The target was a DUF721 domain-containing protein from an unclassified member of the Actinomycetota, possibly represented here by just one domain. Its binding site was largely helical, and the binder was a nanobody of 119 residues.

Target sequence: MSRRGDEPRSLGEVLDGLAGRLRRVDLRTVDEVRSLWTSAVDPVLAEHCRVEMVRDGVLVVTVPSGAFAQRVTDEEASILAVYAVLGARAPRAVRAIVRDHTEGS

Starting nanobody: QVQLVESGGGLVQAGGSLRLSCAASGSISNIYDMGWYRQAPGKQRELVATILNDGRILYADSVKGRFTISRDNAKNTVYLQMNSLKPEDTAVYYCRHTLDAGGRLSSYWGQGTQVTVSS

Computed backbone of the complex, before any changes:
Amino acid sequence: MSRRGDEPRSLGEVLDGLAGRLRRVDLRTVDEVRSLWTSAVDPVLAEHCRVEMVRDGVLVVTVPSGAFAQRVTDEEASILAVYAVLGARAPRAVRAIVRDHTEGS
Amino acid sequence: QVQLVESGGGLVQAGGSLRLSCAASGSISNIYDMGWYRQAPGKQRELVATILNDGRILYADSVKGRFTISRDNAKNTVYLQMNSLKPEDTAVYYCRHTLDAGGRLSSYWGQGTQVTVSS
């Protein structure tokens, strides 16, 4: 149910900053990577972990705890095998970042 | 409560065609996505084709142009038409449905159907 409310700036300000660089970034690829997450992991990971982006061939995922980070790390090979569907655009590694439980300020 | 049954696998010569079906039984309220996966011996299970939750369709580069995924919502069935089959397509093929029920996701896997492509 999360919306764009996590951004400290407006969407318009973010898009202005990105407009000059969109030649190198395919926004449809970003959407596809996020949509594939439920295909790549079981529902528990899908509900609690969020794909943030792909950067430099790395799939970045935020997770709620170290236990989830370990799950993602343990499943890296199987996750990447699903993402191989993207061919040359596929990530080659997965990085889990634990989000702070006190986050919300 | 939801069961997925694959059919249509078998032995076929290279260059041939097969059509896989995956019929879902039980009560299905909100399909999030559906897809076909395959696993060859000694390899990780890989995604072959999927219909994403927004309706977009993705294919693995290795099958693009040869395989077609489709769905029949009235029968709760997803299909994989496989043309121009190659020996490297030999694998067990699995279907998966992900359902969204009241904000909670659940996924279901079929039992798998063997596809063998002889040279």

The site combined a polar stretch (target S35, T38 and S39), a nearby proline and glutamate (P43 and E47), and a hydrophobic patch (L36, V82 and V85). The nanobody's CDR loops mainly covered the first two regions, while framework L47 and CDR2 L58 lay against the patch. Numbering ran sequentially along each chain, without an antibody scheme.

All structures and binding effects described here came from computation, and none from experiment. Each variant was built on the best design so far, the template, and compared with it. Every swap was in the nanobody.

## Variant 1: S106R

The predicted effect of S106R in CDR3 was negative. Serine had only grazed target P43, and the longer, charged arginine did no more. The contacts did not explain the loss, and the template stayed as it was.

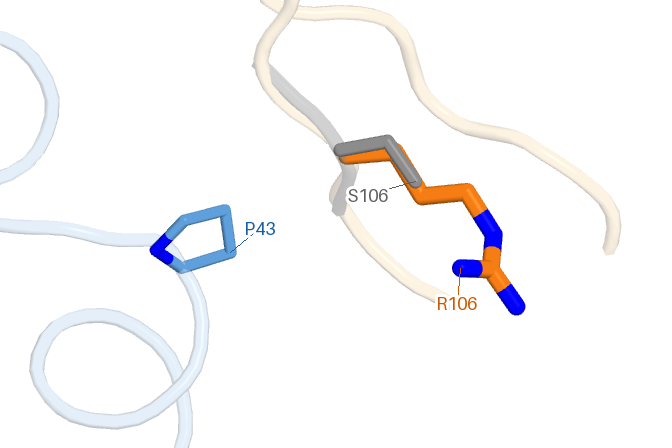
S106R beside target P43, with the old side chain in gray, the new one in orange and the target in blue. Here and below, any dashes link polar atoms that lie close in one sampled model; the text follows the consensus of the predictions, so the two can differ.

## Variant 2: Y32H+T98W

With Y32H in CDR1 and T98W in CDR3, computed binding went down sharply. Y32 had rested against target T38, which T98 also brushed, but the variant could not be placed reliably on the target. The smaller ring may have given up useful packing, or tryptophan may have crowded the threonine. Both swaps were dropped.

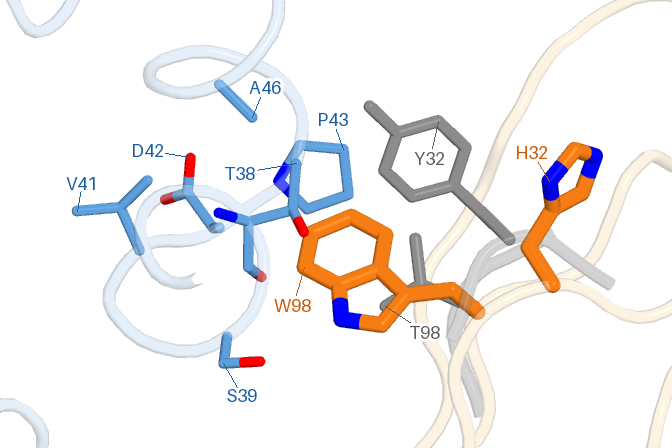
Y32H+T98W overlaid on the earlier pose, near target T38, S39, P43 and A46.

## Variant 3: Y32N+T98Q

Y32N+T98Q made predicted binding much weaker. Amides at these two positions could in principle have hydrogen-bonded to target T38, yet no dependable complex emerged. Loss of the tyrosine was common to this variant and the previous one, but so was loss of T98, so neither could be singled out.

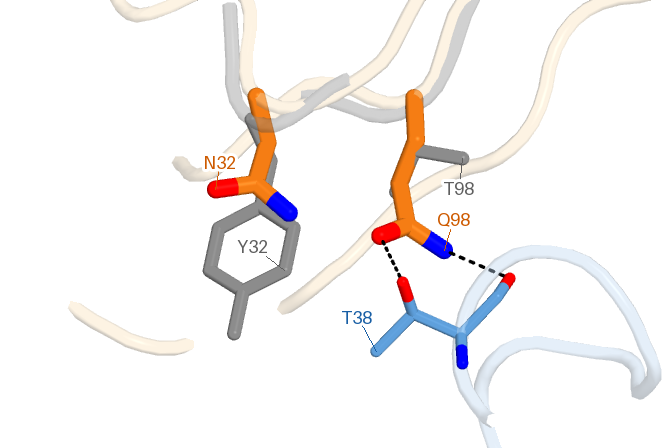
Y32N+T98Q next to target T38.

## Variant 4: L52Y

L52Y in CDR2 was predicted to diminish binding greatly. Leucine had lain against target S35, whereas with tyrosine the binding arrangement became uncertain. This swap was made alone, which suggested that a long, rigid ring fitted poorly against this part of the helix. Leucine stayed.

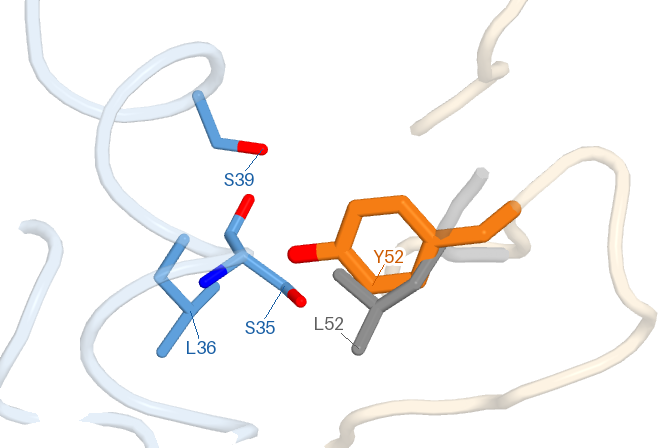
L52Y superimposed on the earlier pose, with target S35, L36 and S39.

## Variant 5: Y59D+L105I

The modelled interaction got far weaker with Y59D in CDR2 and L105I in CDR3. Y59 had only skimmed target V85, while L105 had hydrogen-bonded to target E47 through its own backbone. The variant gave no trustworthy pose. Aspartate might have unsettled the nanobody near the hydrophobic patch, or isoleucine's branch close to the backbone might have bent the loop. Neither was kept.

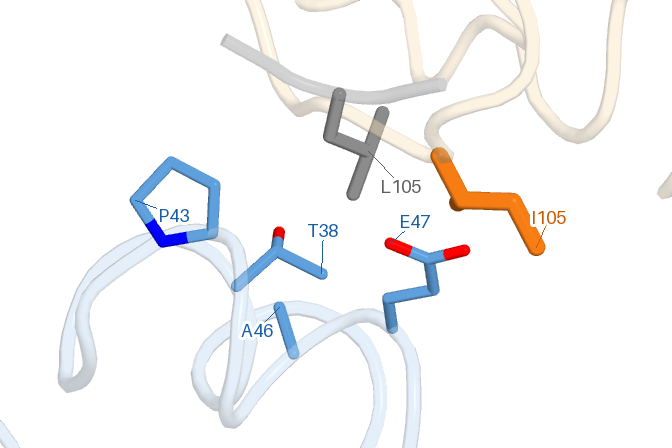
L105I among target T38, P43, A46 and E47.

## Variant 6: R104H+S107A

With R104H+S107A, both in CDR3, computed binding went up. The arginine's salt bridge to target E47 gave way to a hydrogen bond from histidine, and alanine sat against target P43 as serine had. Nanobody L52 also gained contact with target L36.

Alanine's methyl group plausibly suited the nonpolar proline ring, and an exposed salt bridge can be worth little once it has shed its water. The credit could not be divided, and the pair became the template.

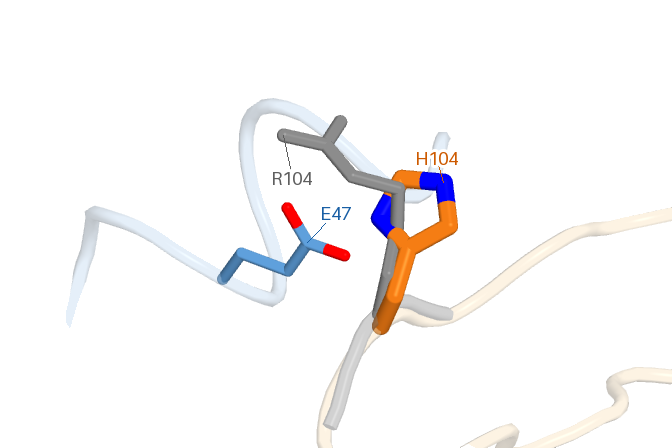
R104H facing target E47.

## Variant 7: L105G

L105G had a strongly negative predicted effect. In the template, L105 both leaned on target E47 and formed a backbone hydrogen bond to it; with glycine, no clear binding mode remained. Glycine has the backbone atoms for that bond, so the likelier causes were the missing side chain and a floppier loop. The swap was discarded.

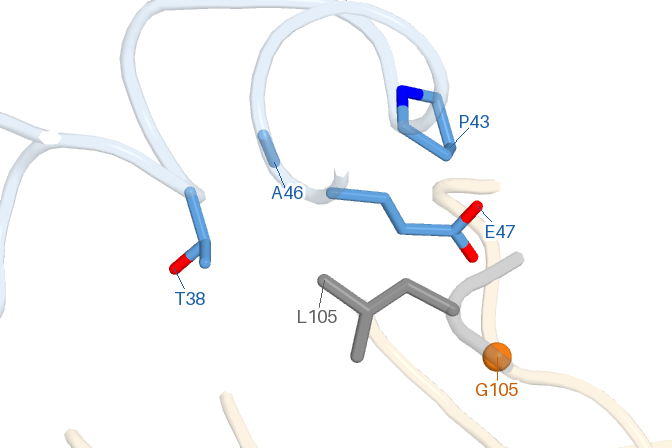
L105G overlaid on the earlier pose, near target T38, P43, A46 and E47.

## Variant 8: Y59F+S106A

Predicted binding was far weaker for Y59F+S106A. Each swap removed just a hydroxyl, from residues that made only glancing contact with target V85 and P43 respectively, yet the complex could no longer be modelled with confidence. Those contacts did not account for so large a loss, and the template was retained.

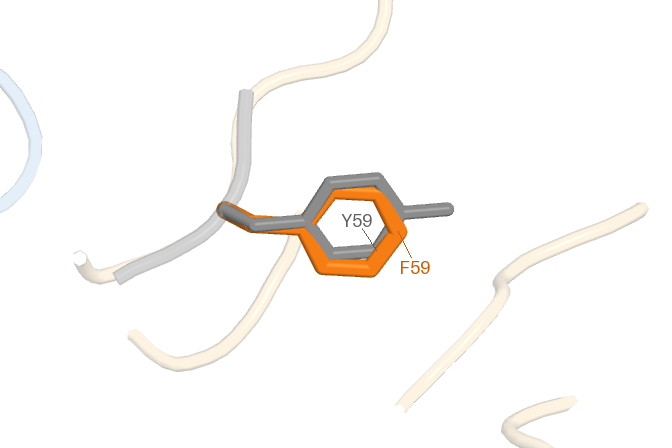
Y59F superimposed on the earlier pose, with no target residue close enough to be drawn.

## Variant 9: D33N+A101S

D33N in CDR1 plus A101S in CDR3 was predicted to boost binding. Aspartate had hydrogen-bonded to target T38, and asparagine kept that bond while also reaching S39. Position 101 had no lasting contact in either form, and nanobody L52 lost its contact with target S35.

An amide can both donate and accept hydrogen bonds, which probably suited this hydroxyl-rich surface better than a carboxylate did. Although D33N was not tested alone, it offered the more visible explanation. Both swaps were carried forward.

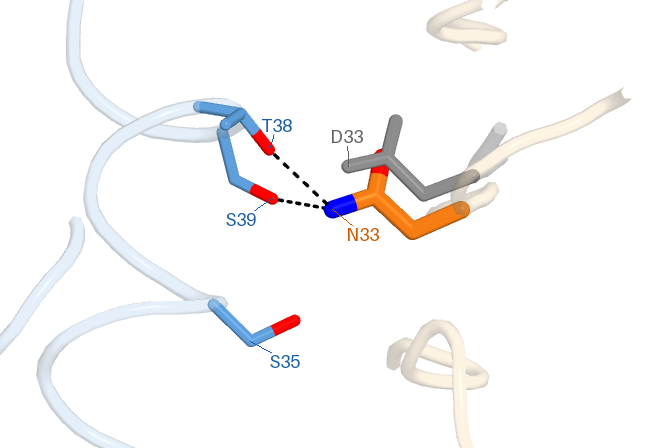
D33N beside target S35, T38 and S39.

## Variant 10: L105Y

The modelled interaction got stronger with L105Y. Leucine had touched target A46 and E47; tyrosine preserved these contacts and the backbone hydrogen bond to E47, and extended to T38 and P43. Elsewhere, nanobody T98 settled against T38 and hydrogen-bonded to it, and L52 returned to S35.

The gain belonged to this single swap, probably because a flat ring covered the surface around P43 and A46 more fully than leucine could. This variant became the template.

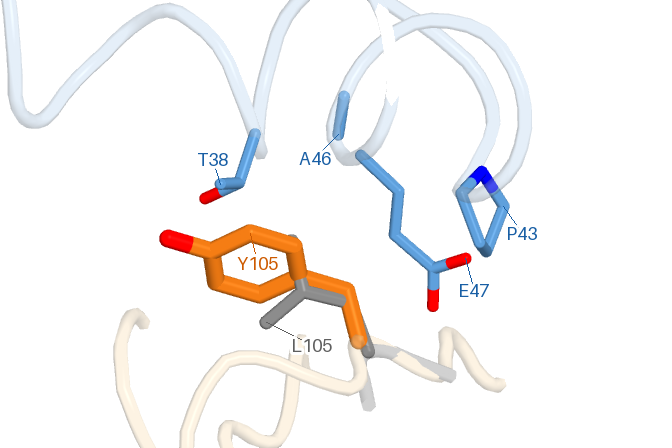
L105Y against target T38, P43, A46 and E47.

## Variant 11: M34V+D100Y

For M34V in CDR1 and D100Y in CDR3, the predicted effect was positive. Neither position engaged the target consistently before or after, and nanobody T98 even lost its hydrogen bond and packing with T38. The contacts therefore left the gain unexplained, though an indirect effect on loop shape was possible. Both swaps joined the template.

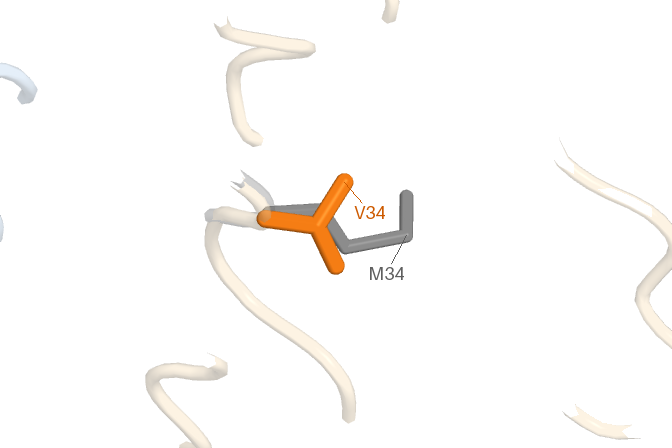
M34V, with no target residue near enough to be shown.

## Variant 12: L52H+H104R

Computed binding went down steeply with L52H+H104R. L52 had lain against target E32 and S35, and H104 against E47, but the variant had no reliable placement. Arginine at 104 had allowed a defined complex in the starting design, whereas a ring at 52 had already fared badly. That made L52H the likelier cause, without isolating it, and neither swap was adopted.

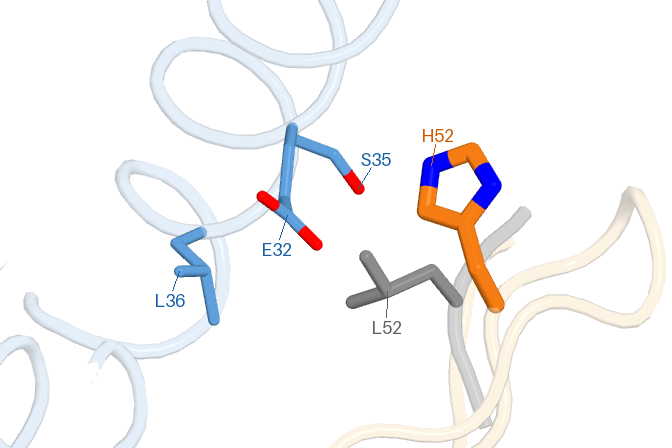
L52H overlaid on the earlier pose, with target E32, S35 and L36.

## Variant 13: Y32P+A107V

Y32P+A107V gave weaker predicted binding. Tyrosine had covered target S35 and T38, while proline made no persistent contact, and neighbouring N33 lost a hydrogen bond to S35. Valine touched target P43 just as alanine had. The visible damage thus lay in CDR1, although a cost from the bulkier valine could not be excluded. The template stood.

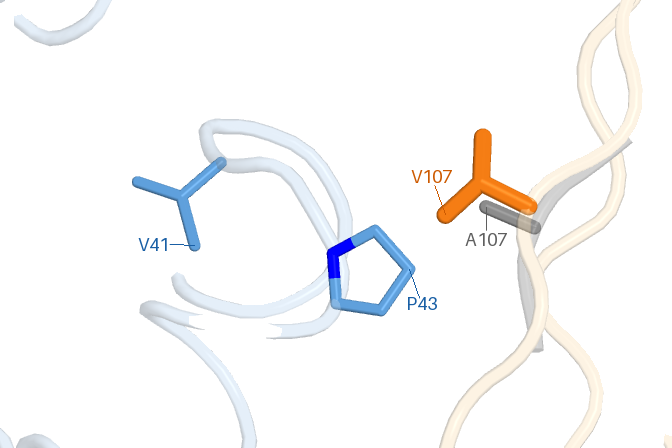
A107V near target V41 and P43.

## Variant 14: L58Y

L58Y in CDR2 was predicted to diminish binding substantially. Leucine had fitted against target E32, L36 and V85. Tyrosine still touched E32 and V85, added a hydrogen bond to E32 and reached L86, but lost L36. The new contacts apparently did not make up for a poorer fit in the hydrophobic patch, so leucine was kept.

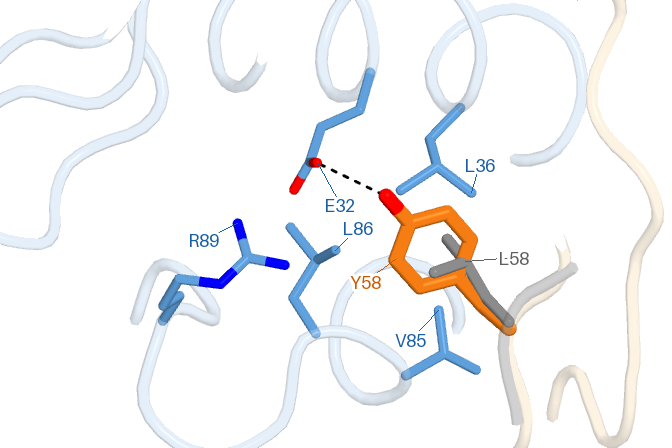
L58Y among target E32, L36, V85, L86 and R89.

## Variant 15: R96N

With R96N in CDR3, the modelled interaction got much weaker. Arginine had rested on target S39 and hydrogen-bonded to the backbone of T38, S39 and V41; asparagine left the pose unresolved. Backbone carbonyls exposed near the end of a helix are good partners for a positive guanidinium group, and the short, neutral amide probably could not span them. Arginine remained.

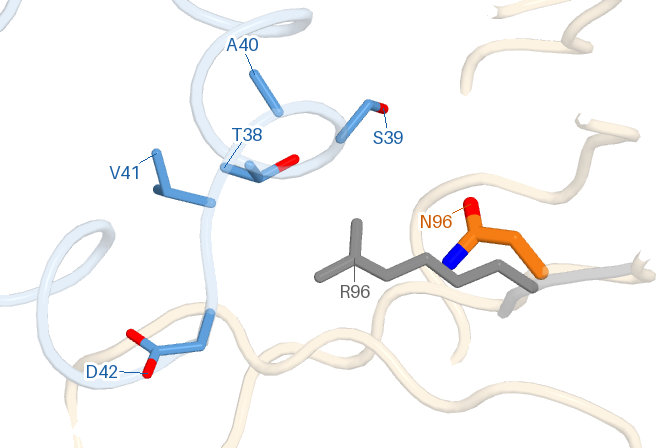
R96N superimposed on the earlier pose, beside target T38, S39 and V41.

## Variant 16: Y105H

Y105H left predicted binding essentially unchanged. Histidine kept contact with target P43, A46 and E47, but lost T38 and the backbone hydrogen bond to E47. Nanobody T98 regained its bond and packing with T38, while R96 no longer rested on S39. These shifts may have cancelled out, and a smaller ring seemed sufficient here. With no clear gain, the template kept tyrosine.

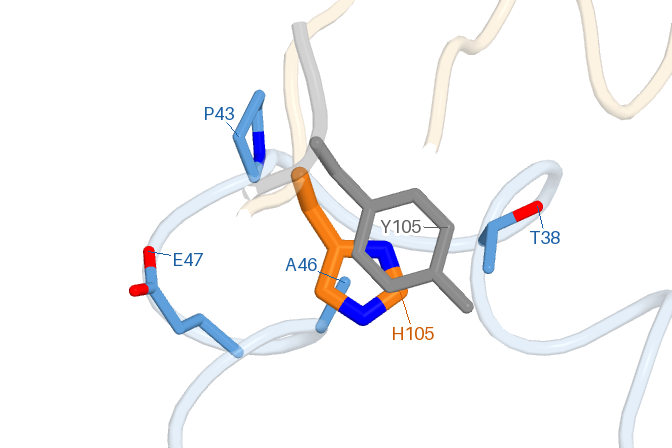
Y105H with target T38, P43, A46 and E47.

## Variant 17: N33D+T98S

The predicted effect of N33D+T98S was heavily negative. Asparagine had hydrogen-bonded to target S35, including its backbone, and to T38 and S39; aspartate held only T38. Serine at 98 lost threonine's light touch on T38, and nanobody R96 lost its bond to the S39 backbone. This agreed with variant 9 in favoring an amide at 33, though T98S may have contributed. Both swaps were dropped.

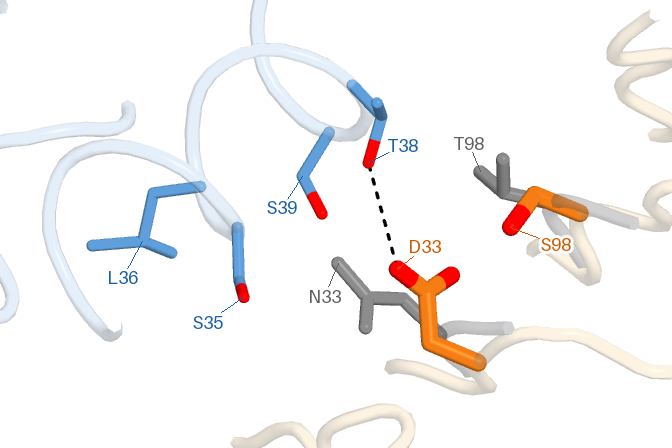
N33D+T98S near target S35, L36, T38 and S39.

## Variant 18: L52V+R96Y

Predicted binding was much weaker with L52V+R96Y. The template's contacts from L52 to target E32 and S35, and from R96 to the backbone of T38, S39 and V41, gave way to an ill-defined complex. Tyrosine was unlikely to reproduce arginine's hydrogen bonds, and valine may also have been too short. The template was unchanged.

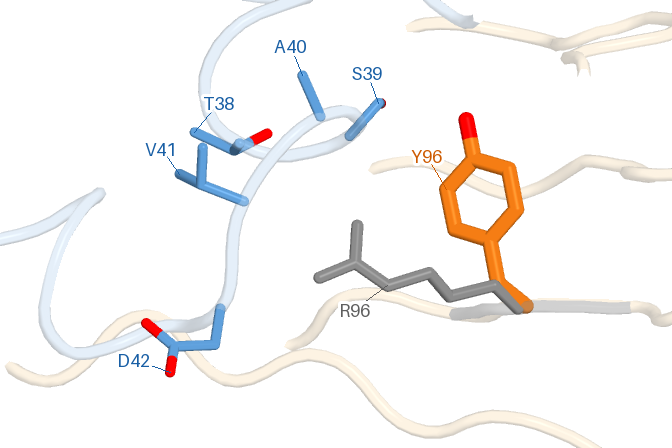
R96Y overlaid on the earlier pose, near target T38, S39 and V41.

## What the predictions favored

The best design was variant 11, which carried D33N+M34V+D100Y+A101S+R104H+L105Y+S107A. Its predicted binding was far stronger than that of the starting nanobody, and its interface was modelled with confidence.

Final nanobody: QVQLVESGGGLVQAGGSLRLSCAASGSISNIYNVGWYRQAPGKQRELVATILNDGRILYADSVKGRFTISRDNAKNTVYLQMNSLKPEDTAVYYCRHTLYSGGHYSAYWGQGTQVTVSS

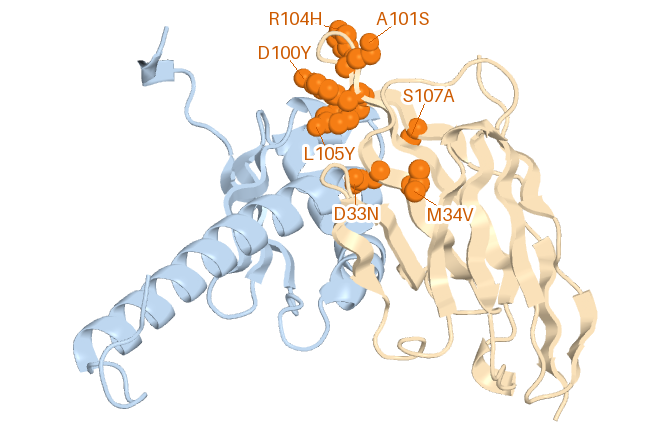
The whole final complex, with the target in pale blue, the nanobody in pale orange and side chains differing from the start as orange spheres.

Around target S35, T38 and S39, the predictions favored hydrogen-bond donors: arginine at nanobody position 96 for the backbone and, on evidence from paired swaps, asparagine at 33. Around target P43, A46 and E47, they favored a ring at 105, with tyrosine and histidine about equal, alongside the jointly introduced H104 and A107. Along target E32, S35, L36 and V85, leucines at 52 and 58 fared best. Nanobody Y37, L47 and R56 also contributed contacts but were never varied.

The swaps to avoid were tyrosine at 52 or 58, asparagine at 96, glycine at 105 and arginine at 106. Every variant that replaced Y32, Y59 or T98 also had weaker predicted binding, always with a second swap present, so the predictions more tentatively favored leaving those residues alone.